The target is a bacterial transcription regulator PadR N-terminal domain-containing protein.

Target sequence: MPRKDSIDIGELTDSAFYILSSVIEEKHGYLIMKTIEKFTNNEVVIGPASLYTTLKKLLAAELVVLSSDTDESKKVYKITEKGTEMLKKAIERKKQMVKFAEKFLG

Starting nanobody, numbered sequentially along its chain: DVQLVESGGGLVQPGGSLRLSCAASGRNVSDDIMGWFRQAPGKAREFVVAIFWDGGTIDAVSLEGRFTISRDNAKNTVYLQINSLRPEDTAVYYCASEDRYSGGGGISEEDVDYWGQGTLVTVSS

A model of the two together, with the target as the first chain:
Amino acid sequence: MPRKDSIDIGELTDSAFYILSSVIEEKHGYLIMKTIEKFTNNEVVIGPASLYTTLKKLLAAELVVLSSDTDESKKVYKITEKGTEMLKKAIERKKQMVKFAEKFLG
Amino acid sequence: DVQLVESGGGLVQPGGSLRLSCAASGRNVSDDIMGWFRQAPGKAREFVVAIFWDGGTIDAVSLEGRFTISRDNAKNTVYLQINSLRPEDTAVYYCASEDRYSGGGGISEEDVDYWGQGTLVTVSS
Repeated sequence: MPRKDSIDIGELTDSAFYILSSVIEEKHGYLIMKTIEKFTNNEVVIGPASLYTTLKKLLAAELVVLSSDTDESKKVYKITEKGTEMLKKAIERKKQMVKFAEKFLG
Repeated sequence: DVQLVESGGGLVQPGGSLRLSCAASGRNVSDDIMGWFRQAPGKAREFVVAIFWDGGTIDAVSLEGRFTISRDNAKNTVYLQINSLRPEDTAVYYCASEDRYSGGGGISEEDVDYWGQGTLVTVSS
């Protein structure tokens, strides 16, 4: 079980990381799921229940917003500036994790 | 021509259980986000539970897992199992259908495409 203090503040879950990345360009929820499946070669599959639960959390944290753009029949999600900054921090953390592990794997 | 018809409502005692049914026509329940909402007297309609096309579910956390949605694709029917009934569960229960492409997650009534007429559940004291 991972320690809470190492992952508990300001970190994105893996699902949140993929979802947030996928809405750098605005997308509706079904396309978010398909984008993640496609670009990870189905190694990451986020079901609709997990997706919408995560989107609700991201909206509440102001990391995404609903786009008020052209097609009013669909809810479309887009990353915010706050979300972009959090994503950049998450990317840097993951790079450091990879460097750490590679130092010992040879 | 989409119709949702709820049944199974009635009077039940506290601590009891009840199963509601929602028979759908005009669309397959397996293609949509199917859900249940309820409206208690004098209150806004609120989300209860939803089931997605892959069988995954979301429920309202405040209901403490007492409400379970299931689906029978062959009968084109969704069910709501209500356990450990309490007086505050007294409400009209509505079946709801939302297009999977709407971008909503089945939890907001403004995203619902089709409503049933509702079935009343009364929990006596």

The binding effects and structures described here come from computation, not from experiment.

## Step 1: Positions 52 and 104

Phe52Tyr/Gly104Thr alters two binder loops. Phe52, in CDR2, rests against the target's Pro48, Ala49 and Tyr52, while Gly104, in CDR3, hydrogen-bonds through its backbone to that same tyrosine.

The variant is expected to be a much weaker binder than the starting design, which remains the current lead. It cannot be placed reliably on the target. A hydroxyl may be unwelcome against the nonpolar proline and alanine, but either substitution could be responsible.

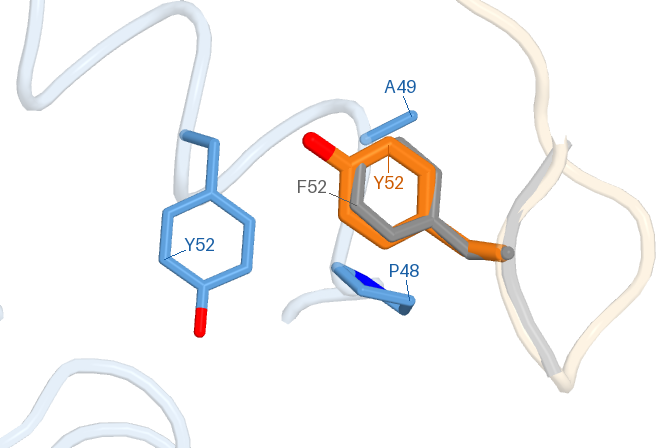
Phe52Tyr beside target Pro48, Ala49 and Tyr52, with the old side chain in gray, the new one in orange and target residues in blue. The close-ups each come from a single predicted structure, whose polar contacts are dashed; a bond that most other predictions lack is treated as absent in the text.

## Step 2: Positions 101 and 111

Tyr101Ser/Asp111Asn replaces two CDR3 residues. Tyr101 lies against target Tyr30, and Asp111 forms a salt bridge with target Lys75.

A much weaker binder is expected, and the pair is dropped. No dependable pose emerges, plausibly because an aromatic surface and a complementary charge disappear together.

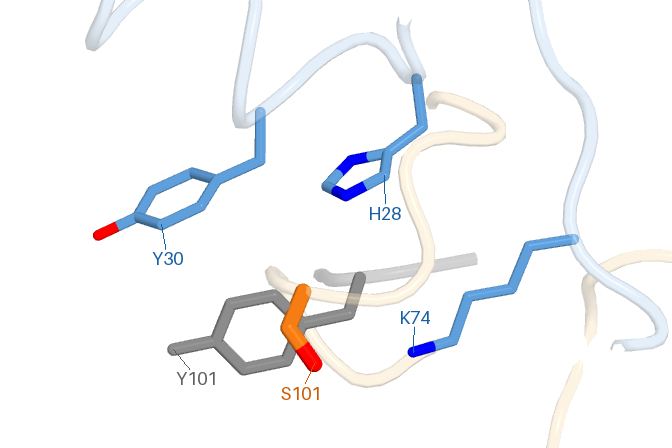
Tyr101Ser with target His28, Tyr30 and Lys74.

## Step 3: Positions 58 and 102

In Ile58Leu/Ser102Trp, the outgoing CDR2 isoleucine touches target Ala49 and Tyr52. The CDR3 serine makes a backbone-to-backbone hydrogen bond with target Lys75.

This design is expected to be a weaker binder than the current lead. Its position on the target is uncertain. Tryptophan may be too bulky where the two main chains approach, although its effect is not isolated.

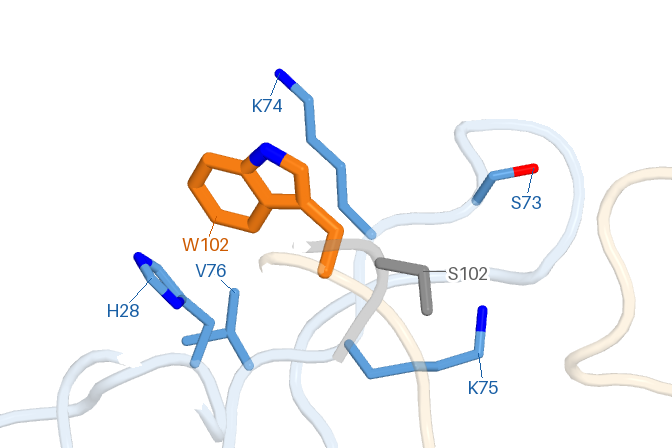
Ser102Trp with target His28 and the stretch from Ser73 to Val76.

## Step 4: Positions 101 and 110

Tyr101Ile/Glu110Trp removes the ring that meets target Tyr30 and a CDR3 carboxylate that pairs with target Lys75.

The result is expected to be a weaker binder, so the starting design stays. The model offers no trustworthy arrangement. Isoleucine may be a poor stand-in for a flat ring, and tryptophan cannot form a salt bridge.

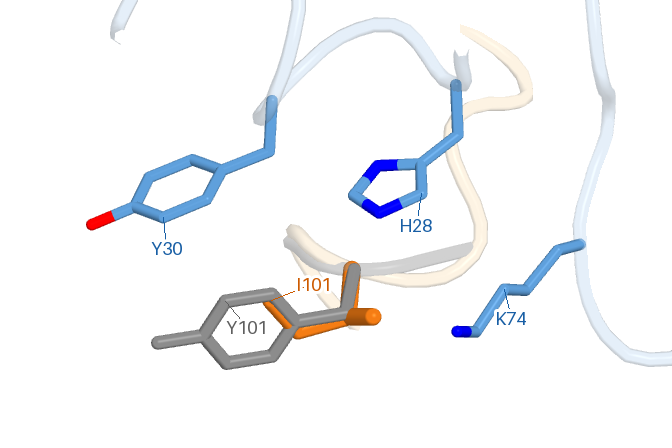
Tyr101Ile near target His28, Tyr30 and Lys74.

## Step 5: Positions 57 and 101

Thr57Gly/Tyr101Met changes a CDR2 threonine that only grazes target Ala49, along with the binder's tyrosine beside target Tyr30.

The variant is expected to be a weaker binder and is set aside. Its pose is unresolved. Three variants lacking Tyr101 have now lost ground, suggesting that the ring matters, though each carries a second substitution.

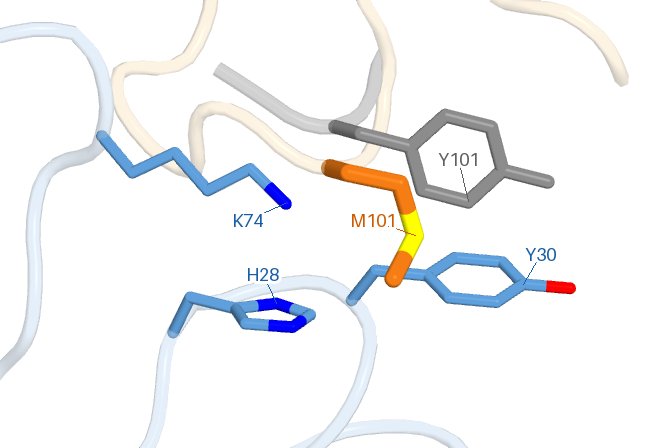
Tyr101Met alongside target His28, Tyr30 and Lys74.

## Step 6: Positions 106 and 111

Gly106Ile/Asp111Asn enlarges a CDR3 glycine with no lasting target contact and neutralizes an aspartate paired with target Lys75.

Binding is expected to be about as strong as before, and the current lead is kept. Ile106 finds no steady partner. Asn111 still touches Lys75, but the salt bridges from both position 111 and Glu110 are gone. These ion pairs may be worth little, as is common near solvent, which points toward Tyr101Ser as the costlier substitution in step 2.

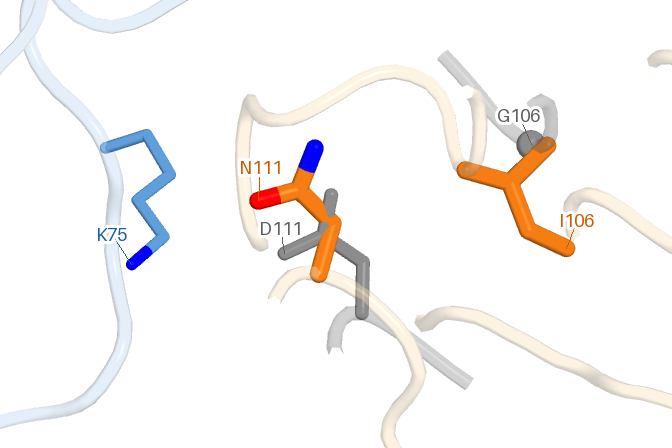
Gly106Ile/Asp111Asn with target Lys75.

## Step 7: Positions 102 and 103

Ser102Phe/Gly103Ile puts large hydrophobic groups on adjacent CDR3 residues. Their backbones hydrogen-bond to target Lys75 and Tyr77, respectively.

The current lead holds, as this variant is expected to be a weaker binder. No clear binding geometry is found. The added bulk may keep the loop from approaching closely enough for its backbone to bond.

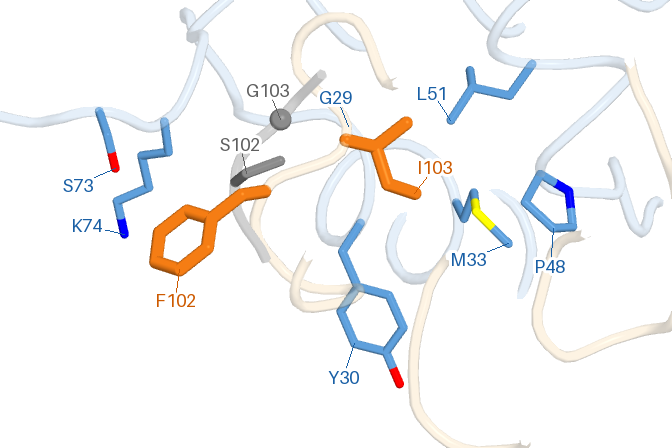
Ser102Phe/Gly103Ile with nearby target residues, including Tyr30, Met33, Pro48 and Lys74.

## Step 8: Positions 102 and 103

Ser102Lys/Gly103Leu replaces the same small residues, whose backbones engage target Lys75 and Tyr77.

Here the expectation is a much weaker binder, and neither substitution is kept. The pose is again unreliable. Crowding is a possible cause, and the new lysine may also be repelled by target Lys74 and Lys75.

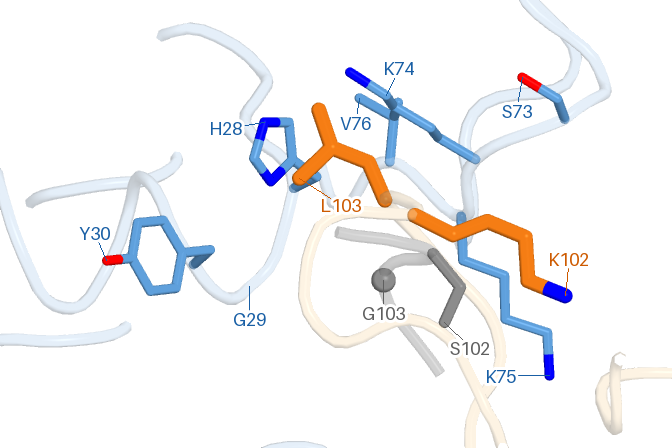
Ser102Lys/Gly103Leu laid onto the earlier design's pose, with target residues including His28, Tyr30, Lys74 and Lys75.

## Step 9: Positions 104 and 109

Gly104Thr/Glu109Asp adds a small branched side chain to the glycine that hydrogen-bonds to target Tyr52. It also shortens a CDR3 glutamate that has no steady target contact.

This variant is expected to be a stronger binder and becomes the current lead, carrying both substitutions forward.

Thr104 settles against target Lys75, while Asp109 makes no lasting contact. Elsewhere in the loop, Gly103 switches its backbone hydrogen bond from target Tyr77 to Tyr52, Ser102 trades its bond to target Lys75 for contact with Lys74, and Ile107 reaches target Lys56. Asp111 loses its salt bridge. The gain probably reflects a better seating of CDR3, though neither substitution can claim it alone. Since threonine is tolerated here, suspicion for step 1 shifts toward Phe52Tyr.

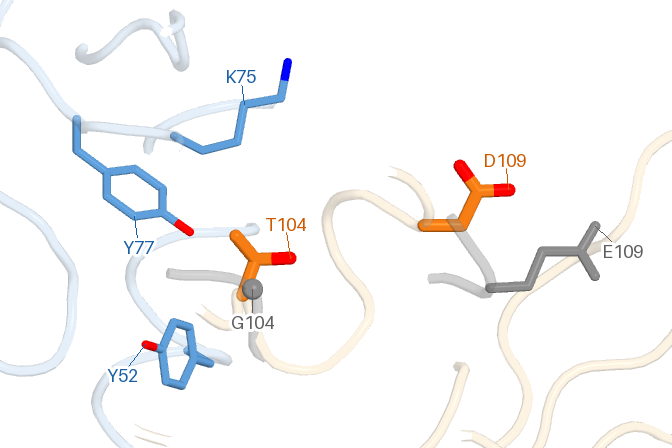
Gly104Thr/Glu109Asp with target Tyr52, Lys75 and Tyr77.

## Step 10: Positions 28 and 52

Asn28Thr/Phe52Tyr changes a CDR1 asparagine with no persistent target contact and the phenylalanine covering target Pro48, Ala49 and Tyr52.

Relative to the current lead, it is expected to be a much weaker binder, and it is discarded. No reliable complex is modelled. Phe52Tyr has now fared badly with two different partners, suggesting that this patch lacks either room or a hydrogen-bond partner for the hydroxyl.

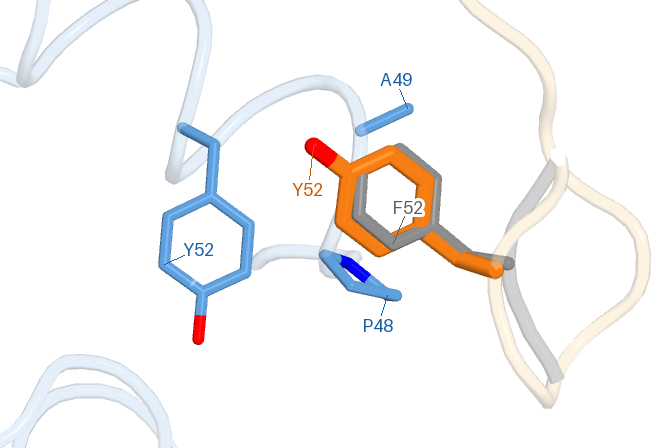
Phe52Tyr against target Pro48, Ala49 and Tyr52.

## Step 11: Positions 58 and 108

Ile58Leu/Ser108Arg replaces an isoleucine that now rests on target Ala49 and a CDR3 serine that brushes target Leu66 and Lys75.

The pair is expected to give a much weaker binder and is not retained. Leu58 only skims target Tyr52 and Thr53. Arg108 lies against target Leu66 but brings a positive charge close to Lys75. Ser102, Ile107 and Glu110 lose their packing against target Lys74, Leu59 and Lys75, respectively, so repulsion may be unsettling CDR3.

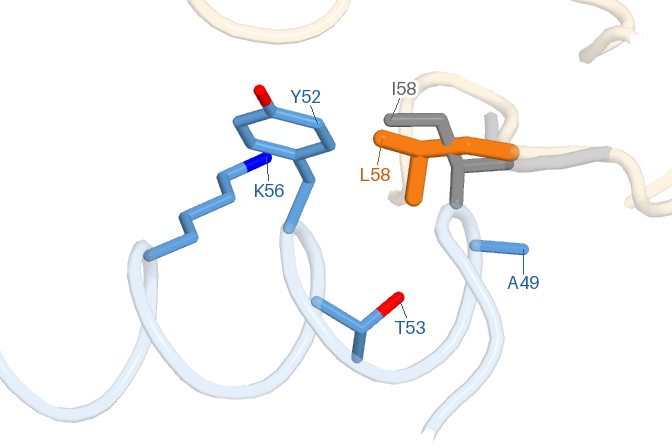
Ile58Leu with target Ala49, Tyr52, Thr53 and Lys56.

## Step 12: Positions 107 and 109

Ile107Arg/Asp109Glu exchanges the CDR3 isoleucine that touches target Lys56, Leu59 and Tyr77. It also restores glutamate at a position with no steady contact.

Again a much weaker binder is expected, leaving the current lead in place. Arg107 keeps only the contact with Lys56, now setting like charges together, and Glu109 remains unengaged. Gly103 loses its hydrogen bond to target Tyr52, and Glu110 parts from target Lys75. Replacing hydrophobic packing with repulsion is a likely cause, although the reversion may contribute.

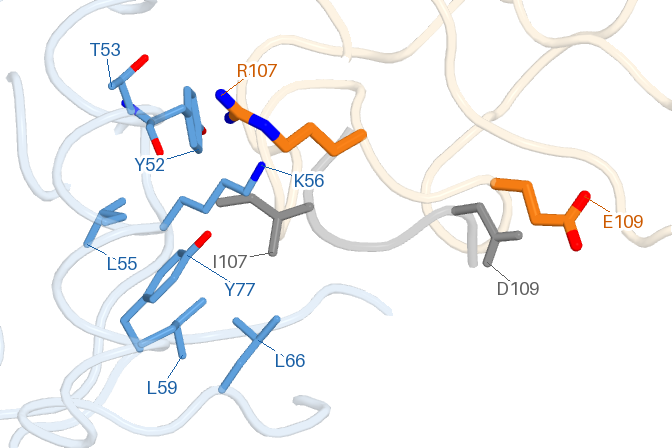
Ile107Arg/Asp109Glu with target residues including Lys56, Leu59 and Tyr77.

## Step 13: Positions 102 and 103

Ser102Gly/Gly103Ser swaps two neighbors. The serine touches target Lys74, and the glycine's backbone bonds to target Tyr52.

The swap is expected to yield a much weaker binder and is rejected. Ser103 preserves the hydrogen bond, but Gly102 hardly reaches Lys74, and Ile107 and Glu110 lose packing against target Leu59 and Lys75. These modest losses do not fully explain so large a drop. The loop's shape may depend on where its glycine falls.

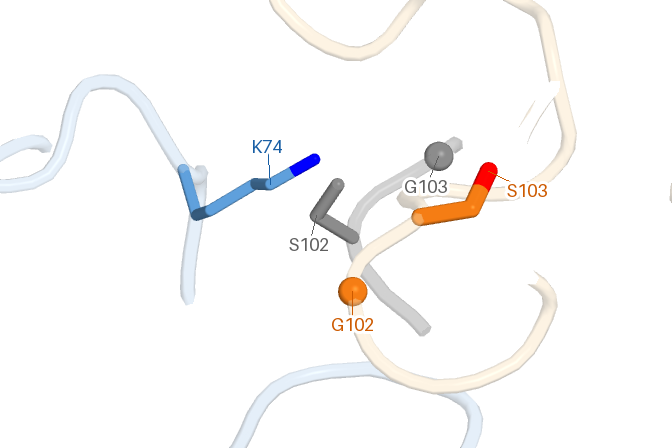
Ser102Gly/Gly103Ser beside target Lys74.

## Step 14: Positions 101 and 104

Tyr101Asp/Thr104Ala takes away the ring against target Tyr30 and trims the threonine against target Lys75.

This design is expected to be a much weaker binder, so the current lead stands. It has no dependable pose. Both substitutions remove contact surface, and the result fits the earlier hints that position 101 prefers its ring.

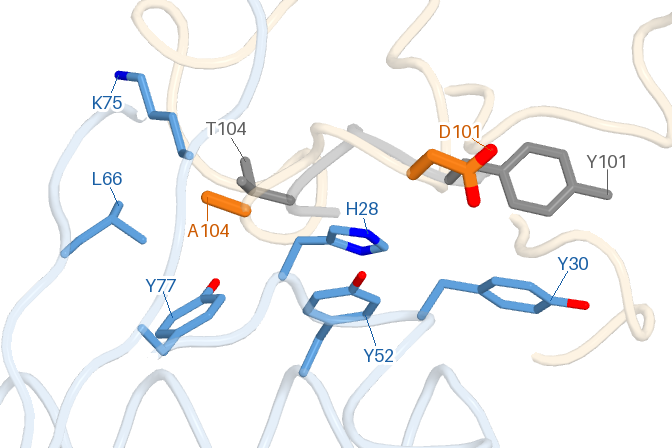
Tyr101Asp/Thr104Ala with target residues including Tyr30, Leu66, Lys75 and Tyr77.

## Step 15: Positions 100 and 107

Arg100Pro/Ile107Arg replaces a CDR3 arginine lying along target Tyr30 and the isoleucine that meets target Lys56, Leu59 and Tyr77.

A much weaker binder is the expected outcome, and both substitutions are dropped. The variant cannot be positioned with confidence. Arginine at 107 may again conflict with Lys56, while proline could distort the loop's backbone.

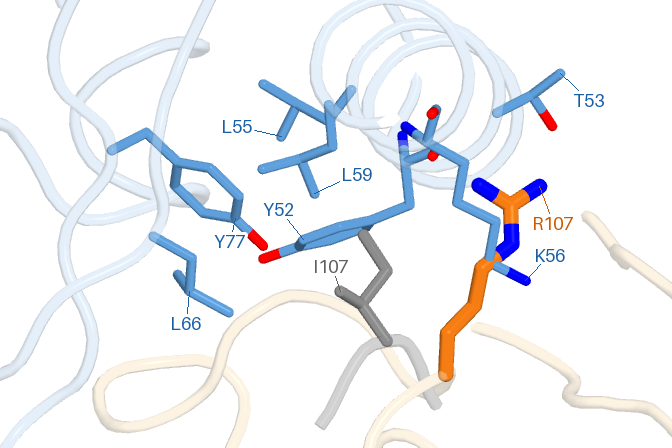
Ile107Arg laid onto the earlier design's pose, with target residues including Lys56, Leu59 and Tyr77.

## Step 16: Positions 58 and 106

Ile58Leu/Gly106Leu introduces leucine in place of the isoleucine on target Ala49 and of a glycine with no steady target contact.

The variant is expected to be a stronger binder and takes over as the current lead, with both substitutions kept.

Leu58 lies against target Tyr52, Thr53 and Lys56, while Leu106 has no lasting partner. Ser102 gains packing and a backbone hydrogen bond with target His28, and Thr104 reaches target Leu66, although Glu110 packs less against target Lys75. Leu58 may fit the helix surface better, and Leu106 may help indirectly by restricting the loop. Ile58Leu also appears in the setbacks of steps 3 and 11, so its value may depend on the accompanying substitutions.

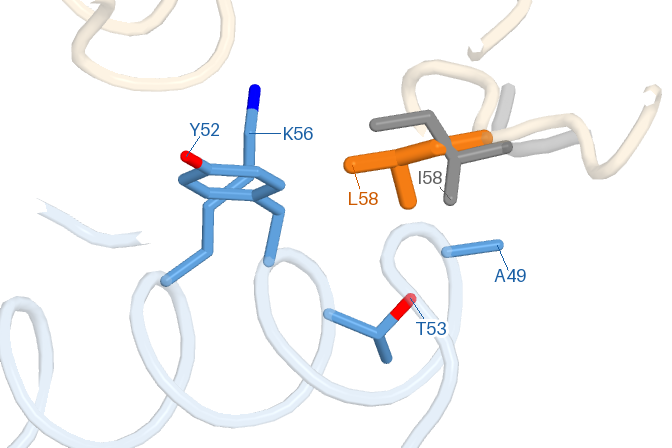
Ile58Leu among target Ala49, Tyr52, Thr53 and Lys56.

## What the target asks of a binder

The best design overall carries Ile58Leu/Gly104Thr/Gly106Leu/Glu109Asp. It is expected to be a much stronger binder than the starting nanobody, and its interface is predicted with moderate confidence.

Final sequence: DVQLVESGGGLVQPGGSLRLSCAASGRNVSDDIMGWFRQAPGKAREFVVAIFWDGGTLDAVSLEGRFTISRDNAKNTVYLQINSLRPEDTAVYYCASEDRYSGTGLISDEDVDYWGQGTLVTVSS

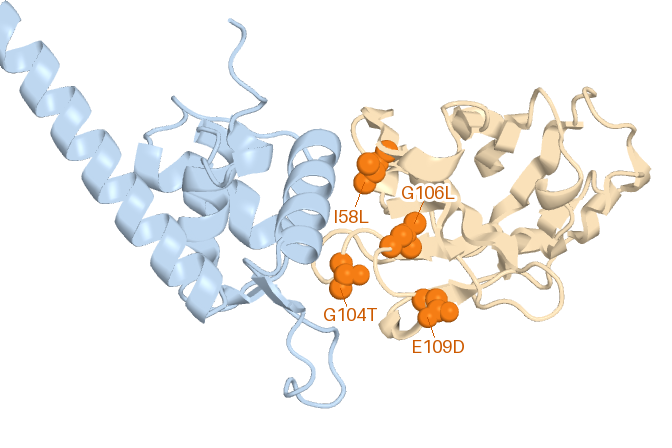
The whole final complex, with the target in pale blue, the binder in pale orange and side chains that differ from the start as orange spheres.

The predictions favor aromatic and aliphatic side chains over the target's helices. Binder Phe52 covers target Pro48, Ala49 and Tyr52, and Trp53, never varied, meets target Tyr30, Met33 and Pro48. Binder Arg100 and Tyr101 also lie against Tyr30. Leu58 and Ile107 supply nonpolar contact around target Lys56, with Ile107 extending to Leu59.

In the middle of CDR3, they favor small residues that let the backbone hydrogen-bond: Ser102 to target His28, Gly103 to target Tyr52 and Thr104 to target Tyr77. Acidic residues suit the target's lysine-bearing loop, where binder Glu110 pairs with Lys75 and Asp113 with Lys74, though individual salt bridges may be dispensable. Leu106 and Asp109 make no steady contact, so any benefit from them is probably indirect.

The predictions disfavor tyrosine at binder position 52, loss of the ring at 101, bulk or a reordered serine and glycine at 102 and 103, and arginine at 107 or 108 near the target's lysines. Because substitutions always come in pairs, these preferences are inferences, firmest where the same result recurs with different partners.